Substitutions in a minibinder against an IS110 family transposase

The target is an IS110 family transposase from Burkholderiales, and the sequence used may be a single domain of it. The site spans helices, strands and loops, mixing exposed hydrophobic side chains with polar groups. The binder has 66 residues in three helices.

Target sequence: MKRTAELPVIGMDIAKNVFHVHIVEADTGEEKRLKLKRSQVTQFFANRQPAVVAMEACGGAHYWGRALQAHGHQVKLLPPKQVKPFVIRDKTDARDAQAIWVAAQQPHIRDVPVKSEQQQACLA

Starting binder: MRERLIRRWIRKLIRYLRLRAKGATGPEFDRAYREQKEAEVALYRHLVAEGYITESEFERAMRKLQ

Computed backbone of the complex, before any changes:
């Protein structure tokens, strides 16, 4: 009937200096919004239980996708056009992480496979 | 309207997730599950009506949401 053991979903907005993270914790149901410096991202996810980490499929998402997979996380790369309908106006940069978190849970969206370094180099 | 439906779905989903985190079962838990799914369907009906998603995408979503 219903499953109760699912990985938590994390939405991460990749920016140049500060990454925004949107989480609802599996053990409490608490909604959290975090800012991480680029240098803190790997350690943050290395210290967490496995999650589904969603990002827009642009910029450096493939690099981060590989890094997060190496630390045991599942990664969903979402086409930016599929995230856009879930953005709420008049919010800070944290809104994009929330929109990614929402979009990651939508059944109609097909995620983009994380590319290997070789695949990304050939297409770039 | 789109933003209001998104906020509603988020609220219903978080309520459901909090109950699940506490190990809840029974009618209150089942209602929370149904309400978050109903809010998701309402959002999808609005998205397709306003052209944010295609009819094909809507149909795929409805098959999974039942």
């Amino acid at each position: 009937m219903k499953r109760t053991a699912e990985l938590p979903v994390i939405g991460m907005d990749i920016a140049k200096n500060v990454f925004h993270v949107h989480i609802v914790e599996a053990d409490t149901g608490e909604e959290k919004r975090l800012k991480l410096k680029r240098s803190q991202v790997t350690q943050f996810f290395a210290n967490r239980q496995p999650a589904v980490v969603a990002m827009e499929a642009c910029g450096g998402a493939h690099y981060w996708g590989r890094a997060l997979q190496a630390h045991g996380h599942q990664v969903k790369l979402l086409p930016p056009k599929q995230v856009k309908p879930f953005v709420i106006r008049d919010k800070t940069d944290a809104r994009d992480a929330q929109a990614i978190w929402v979009a990651a849970q939508q059944p109609h969206i097909r995620d983009v496979p994380v590319k290997s370094e070789q695949q990304q180099a050939c297409l770039a | 309207m789109r933003e209001r439906l998104i906020r509603r779905w988020i609220r219903k989903l978080i309520r459901y997730l909090r109950l699940r985190a506490k190990g809840a079962t029974g009618p209150e838990f089942d209602r929370a599950y149904r309400e978050q799914k109903e809010a998701e369907v309402a959002l999808y009906r609005h998205l397709v009506a306003e052209g944010y998603i295609t009819e094909s995408e809507f149909e795929r979503a409805m098959r999974k949401l039942q």

All structures and binding effects here are model predictions, and experiments might show something different.

The binder's first helix runs from target Pro85, Phe86 and Ile88, across Trp101 and Val102, to Val24 and the loop beyond it. Its other helices meet target Phe86 and the Gln106 to His108 loop. Each design puts substitutions into the working design, initially the starting binder, and is compared with it.

The short version for Ala21Tyr, Leu47Tyr and Glu57Lys: much worse predicted binding. Tyr21 leaves the alanine's place against target Asp27 and Thr28 for Pro8, Val9 and Ala26. Tyr47 gives up target Phe86 for a backbone hydrogen bond to Pro85, and Lys57 loses target Gln82 and His108. The binder shifts, perhaps because the tyrosines need more room.

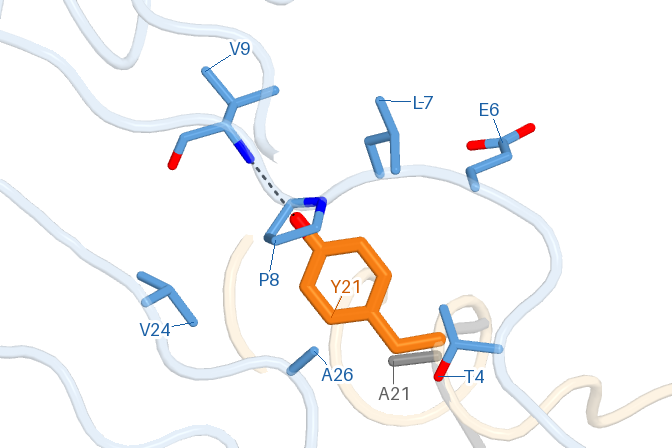
Ala21Tyr near target Pro8, Val9 and Ala26, with the old binder laid onto the new pose, the old side chain gray, the new one orange and target residues blue. Here and below, any dashes link polar atoms that lie close in one sampled model; the description keeps to bonds found in a majority of the models.

Ile14Lys, Arg20Pro and Lys64Tyr are evaluated together, and the predicted effect on binding is unfavorable. Lys14 forms a salt bridge with target Glu31, but leaves Val24 and sits near the positive Arg33. Pro20 loses the salt bridge to target Glu6 and may distort its helix. Tyr64 trades a backbone hydrogen bond to target Pro107 for packing on His108.

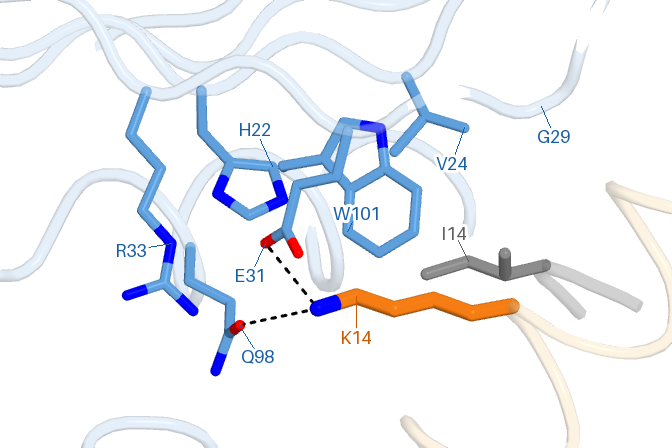
Ile14Lys near target Val24, Glu31, Arg33 and Trp101.

Against the working design, the Ile10Met and Tyr52Pro variant is predicted to bind far worse. Met10 still touches target Gln98, Trp101 and Val102, and Pro52 still touches target Pro85. Yet the binder moves, and its Arg2, Glu57 and Arg60 each lose a hydrogen bond. Proline may reshape the binder's loop, though the methionine could also be responsible.

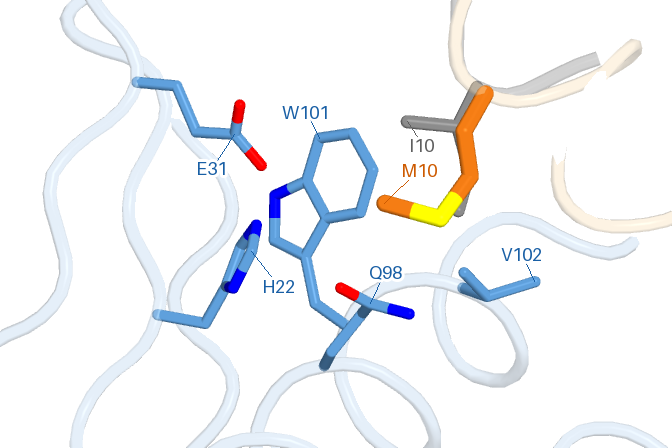
Ile10Met among target Gln98, Trp101 and Val102.

In short, Glu3Arg with Glu57Phe is expected to bind much worse. Arg3 exchanges a hydrogen bond to the backbone of target Arg89 for a salt bridge with Asp90. Phe57 rests on target Gln82 but cannot hydrogen bond to it. Binder Ile10 also loses target Trp101, and the new salt bridge appears not to compensate.

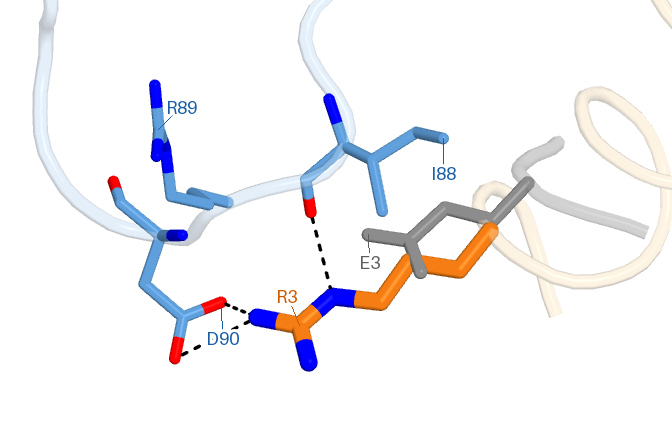
Glu3Arg beside target Ile88, Arg89 and Asp90.

For Glu3Gln with Tyr52Asp, the computed call on binding is unfavorable. Gln3 keeps target Ile88 but drops the hydrogen bond to Arg89, while Asp52 stays on target Pro85. Binder Arg2 loses its bond to target Val87, so a looser hold on this stretch of backbone is a possible cause.

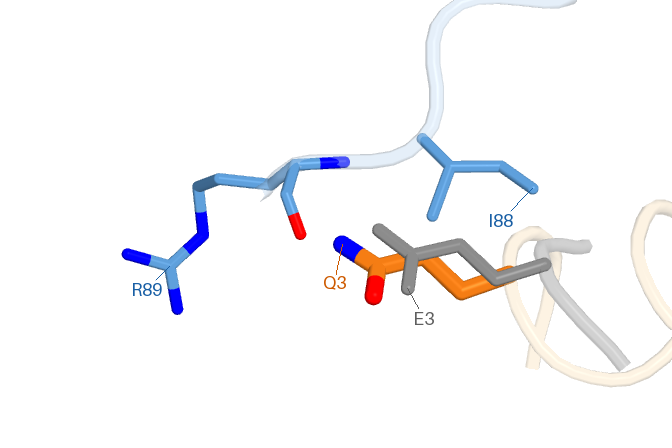
Glu3Gln beside target Ile88 and Arg89.

The variant with Leu43Ile, Ile53His and Lys64Tyr is predicted to bind worse than the working design. Ile43 only grazes target Phe86, His53 leaves target His108, and Tyr64 again loses the hydrogen bond to target Pro107. Each substitution weakens a contact, so any of the three could contribute.

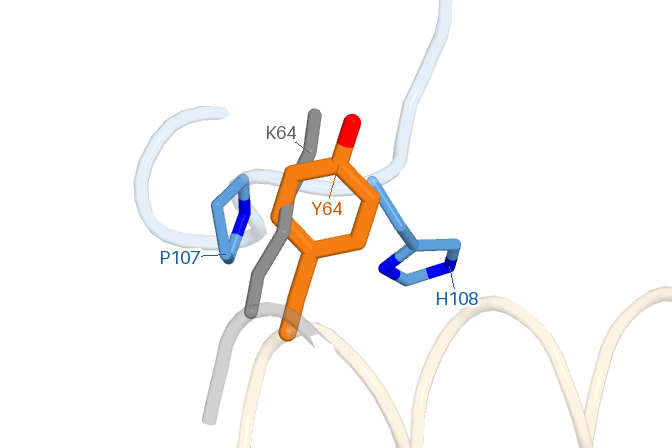
Lys64Tyr beside target Pro107 and His108.

The short version for Tyr16Asn, Arg20His and Tyr52Asp: little change in predicted binding. Position 16 has no lasting target contact either way. His20 replaces the salt bridge to target Glu6 with packing and a backbone hydrogen bond at Thr4. Asp52 again touches target Pro85, so it seems tolerable in this combination.

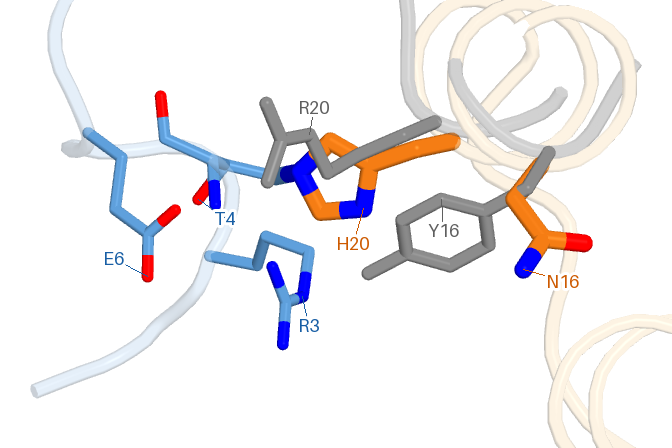
Arg20His and Tyr16Asn, with target Arg3, Thr4 and Glu6.

Glu3Asp and Tyr33Ala are evaluated together, and the predicted effect on binding is favorable. The shorter Asp3 keeps target Ile88 and the backbone bond to Arg89, and now packs against Arg89 too. Ala33 removes a ring that only brushed target Lys2. Binder Trp9 gains target Trp101, while binder Glu57 loses its bond to target Gln82. Neither substitution can be credited alone, and both enter the working design.

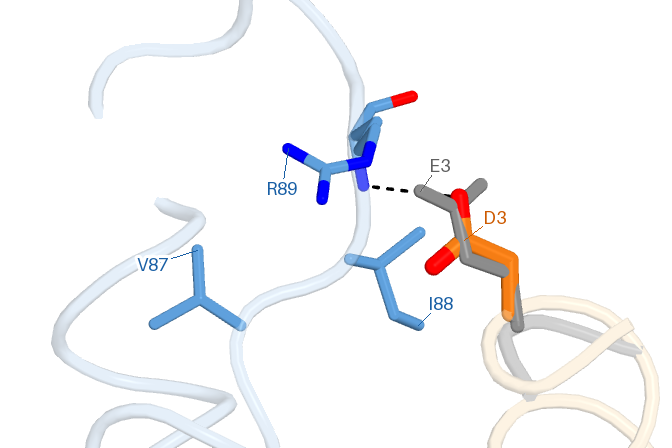
Glu3Asp beside target Val87, Ile88 and Arg89.

Compared with this working design, Trp9Phe with Lys64Leu has equivalent predicted binding. The smaller Phe9 keeps target Val102 but loses Trp101 and Gln105. Leu64 swaps the hydrogen bond to target Pro107 for packing on both Pro107 and His108. Gains and losses may cancel, and the pair is not adopted here.

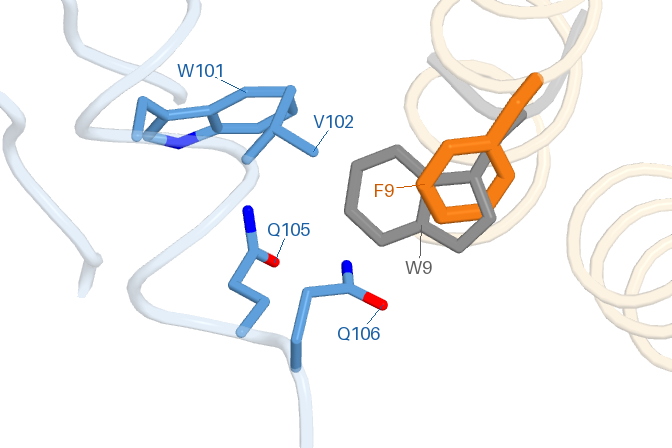
Trp9Phe near target Trp101, Val102 and Gln105.

In short, the design with Trp9Phe, Tyr44Leu and Lys64Leu is predicted to bind better. Phe9 touches target Val102 and Gln105, and Leu64 rests on target Pro107. Only Tyr44Leu separates this from the previous design, so it makes the difference in this background. The leucine gives up the tyrosine's hydrogen bonds to target Gln106 and His108 and hardly reaches either. Removing the ring may let its neighbors settle, since binder Glu40 now bonds to target Gln106 and binder Leu13 reaches target Gln105. All three substitutions are carried forward.

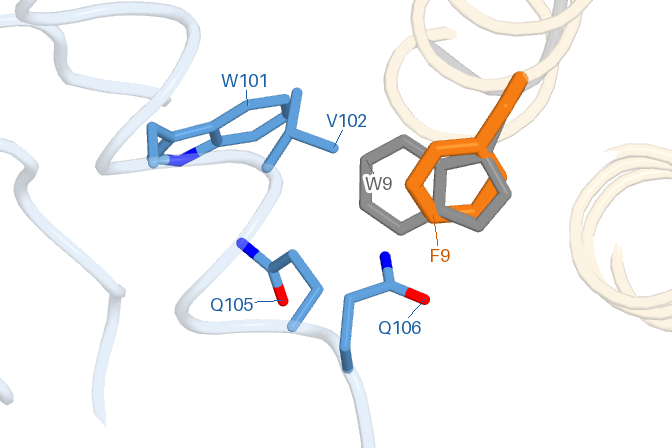
Trp9Phe with target Trp101, Val102, Gln105 and Gln106.

For Arg2Gln, Ile6Leu and Leu13Glu, the computed call on binding is unfavorable. Gln2 keeps the backbone bond to target Pro85 but loses the one to Val87. Leu6 retains target Phe86 and Ile88. Glu13 retains target Trp101 and Gln105, but puts a charge against an aromatic face where leucine is plausibly the better match.

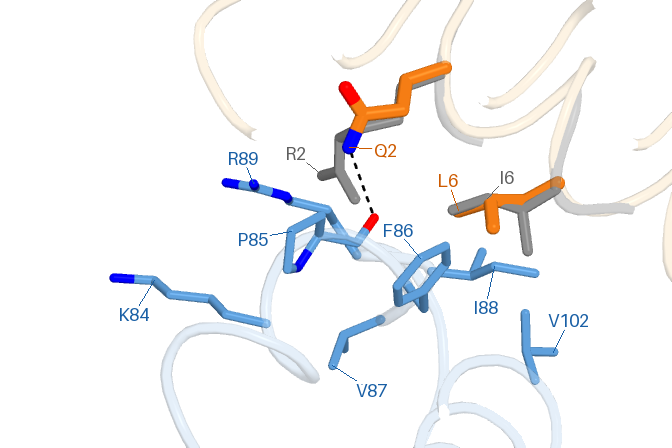
Ile6Leu and Arg2Gln along target Pro85, Phe86, Val87 and Ile88.

Set against the working design, the Met1Gln and Glu40Asn variant is predicted to bind better. Position 1 makes no stable contact before or after. Asn40 keeps the hydrogen bond to target Gln106 with a shorter, neutral side chain, while binder Asp3 loses its bond to target Arg89. The contacts do not explain the gain. Both substitutions join the working design.

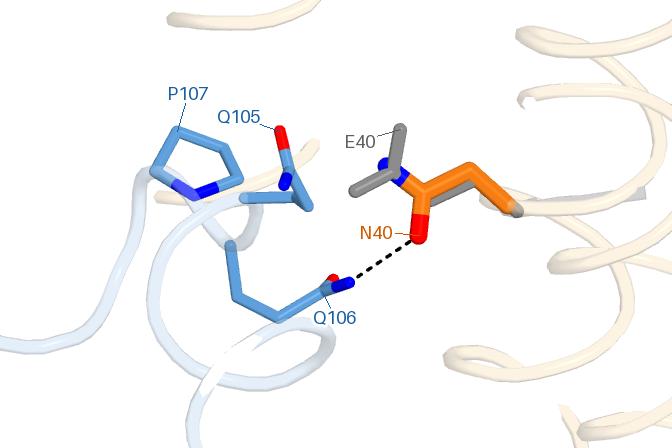
Glu40Asn beside target Gln105, Gln106 and Pro107.

The short version for Phe9Trp and Leu13Phe: little change in predicted binding. Trp9 regains target Trp101, and Phe13 keeps the leucine's partners, target Trp101 and Gln105. Further along, binder Leu17 loses target Val24, so the larger rings seem to fit without a net benefit.

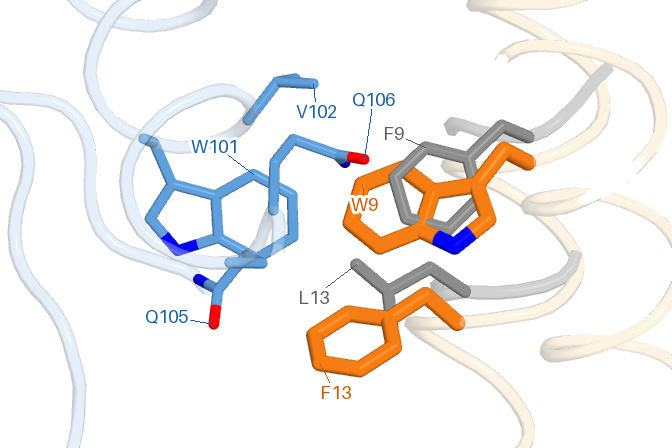
Phe9Trp and Leu13Phe against target Trp101, Val102 and Gln105.

Ala21Gly and Glu57Tyr are evaluated together, and the predicted effect on binding is unfavorable. Gly21 lacks the methyl group that met target Asp27 and Thr28, and may loosen its helix. Tyr57 packs on target Gln82 and His108 without the glutamate's hydrogen bond to Gln82. Either could matter.

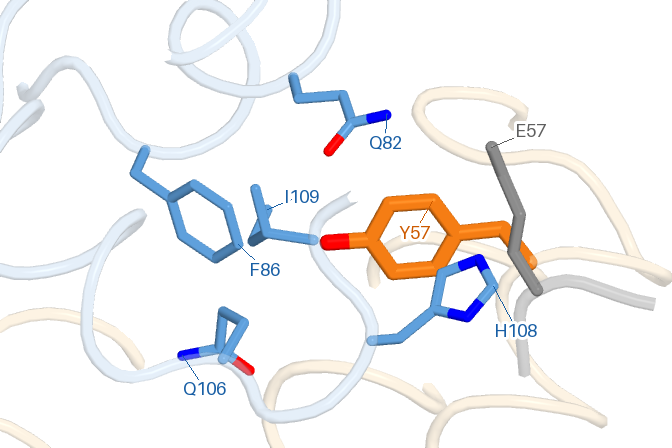
Glu57Tyr near target Gln82 and His108.

The Leu47Glu and Arg60Met variant is predicted to bind far worse than the working design. Glu47 loses target Phe86 and scarcely meets Pro85, and Met60 moves from target His108 to Gln82 and Pro85. The binder shifts and its Arg2 loses both backbone bonds. A carboxylate is probably a poor partner for this hydrophobic patch.

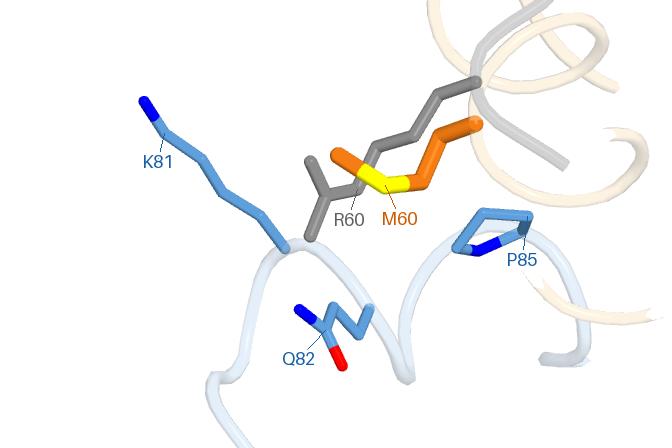
Arg60Met near target Lys81, Gln82 and Pro85, with the old binder laid onto the new pose.

In short, Ile6Trp with Leu47Lys is predicted to bind worse. Trp6 keeps target Ile88 and hydrogen bonds to Gln98, but leaves Phe86. Lys47 also leaves target Phe86 and bonds to the backbone of Pro85 and Val87, which binder Arg2 releases as the binder moves. The new polar contacts apparently cannot replace the lost packing.

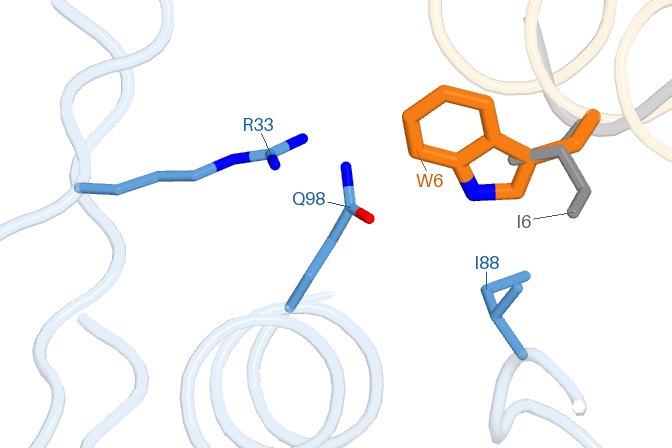
Ile6Trp near target Ile88 and Gln98, with the old binder laid onto the new pose.

For Leu17Tyr, Leu43Val and Leu47Glu, the computed call on binding is unfavorable. Tyr17 keeps target Val24, adds Trp101 and hydrogen bonds to Gln105. Val43 still touches target Phe86, but Glu47 again loses it and brings a charge to this hydrophobic patch, which may outweigh the tyrosine's added contacts.

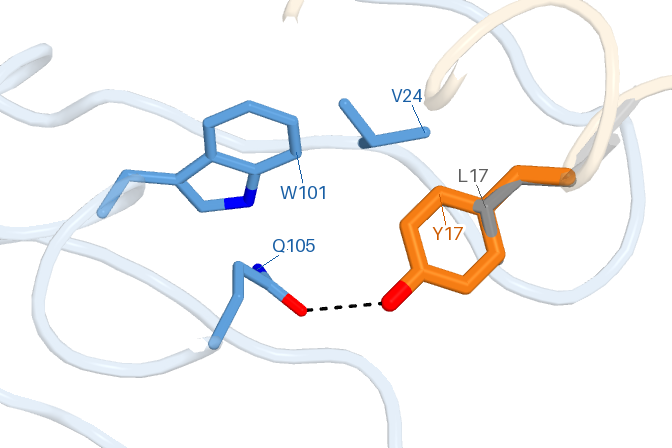
Leu17Tyr near target Val24, Trp101 and Gln105.

The Asp3Glu and Pro27Ala variant has predicted binding equivalent to the working design. Glu3 stays on target Ile88 and restores the backbone bond to Arg89, while position 27 remains off the interface. That bond seems to add little here.

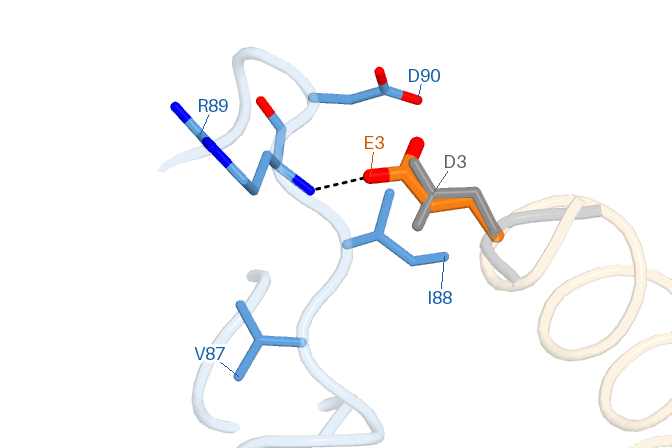
Asp3Glu beside target Ile88, Arg89 and Asp90.

The short version for Asp3Val and Leu47Val: little change in predicted binding. Val3 packs on target Ile88 as the aspartate does. Val47 keeps target Pro85 but loses Phe86, so that loss alone need not be costly. Staying compact and nonpolar may matter more at position 47.

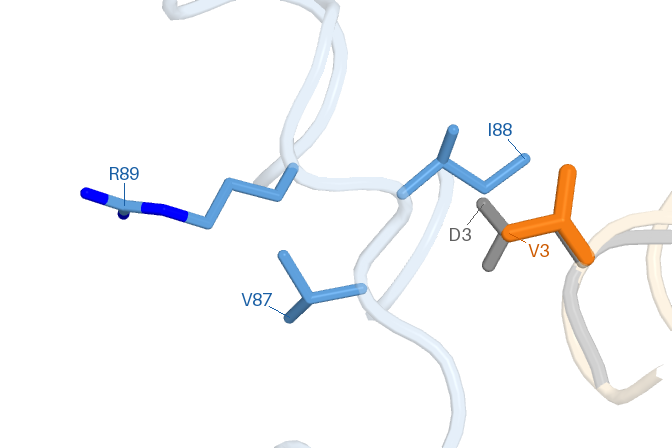
Asp3Val beside target Val87, Ile88 and Arg89.

The best design overall carries Met1Gln, Glu3Asp, Trp9Phe, Tyr33Ala, Glu40Asn, Tyr44Leu and Lys64Leu. It is predicted to bind far better than the starting binder, and its modelled interface is confident.

Final binder: QRDRLIRRFIRKLIRYLRLRAKGATGPEFDRAAREQKEANVALLRHLVAEGYITESEFERAMRLLQ

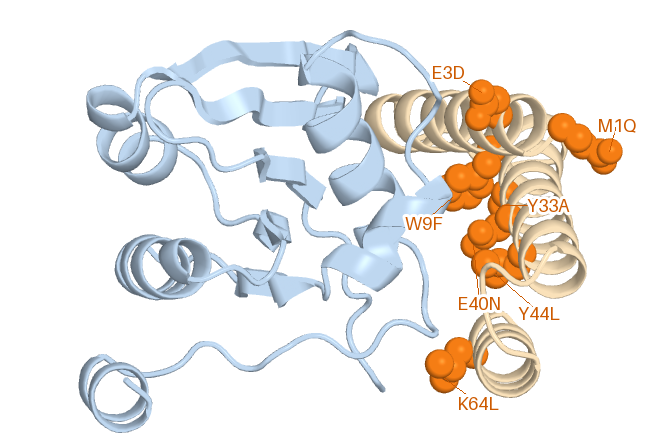
The whole final complex, with the target pale blue, the binder pale orange and side chains that differ from the start as orange spheres.

For this target, the predictions favor a hydrophobic face on the first helix: binder Ile6 on target Phe86 and Ile88, binder Ile10 and Leu13 on target Trp101, and binder Ile14 and Leu17 on target Val24. Binder position 9 takes either phenylalanine or tryptophan against target Val102, and Ala21 suits the target's Asp27 and Thr28. Binder positions 43 and 47 favor aliphatic side chains by target Pro85 and Phe86. Leucine is preferred to tyrosine at binder position 44, at least alongside Phe9 and Leu64, the latter resting on target Pro107.

Polar contacts frame this core, with binder Arg2 bonding to the backbone of target Pro85 and Val87, binder Asn40 to target Gln106 and binder Glu57 to target Gln82. Binder position 3 accepts aspartate, glutamate or valine against target Ile88.

The predictions disfavor designs with charges at binder positions 13, 14 or 47, large rings at 6, 21, 47 or 57, or proline at 20 or 52, although each comes with other substitutions and its own share is uncertain. In these models, an extra hydrogen bond or salt bridge does not make up for disturbing the hydrophobic fit.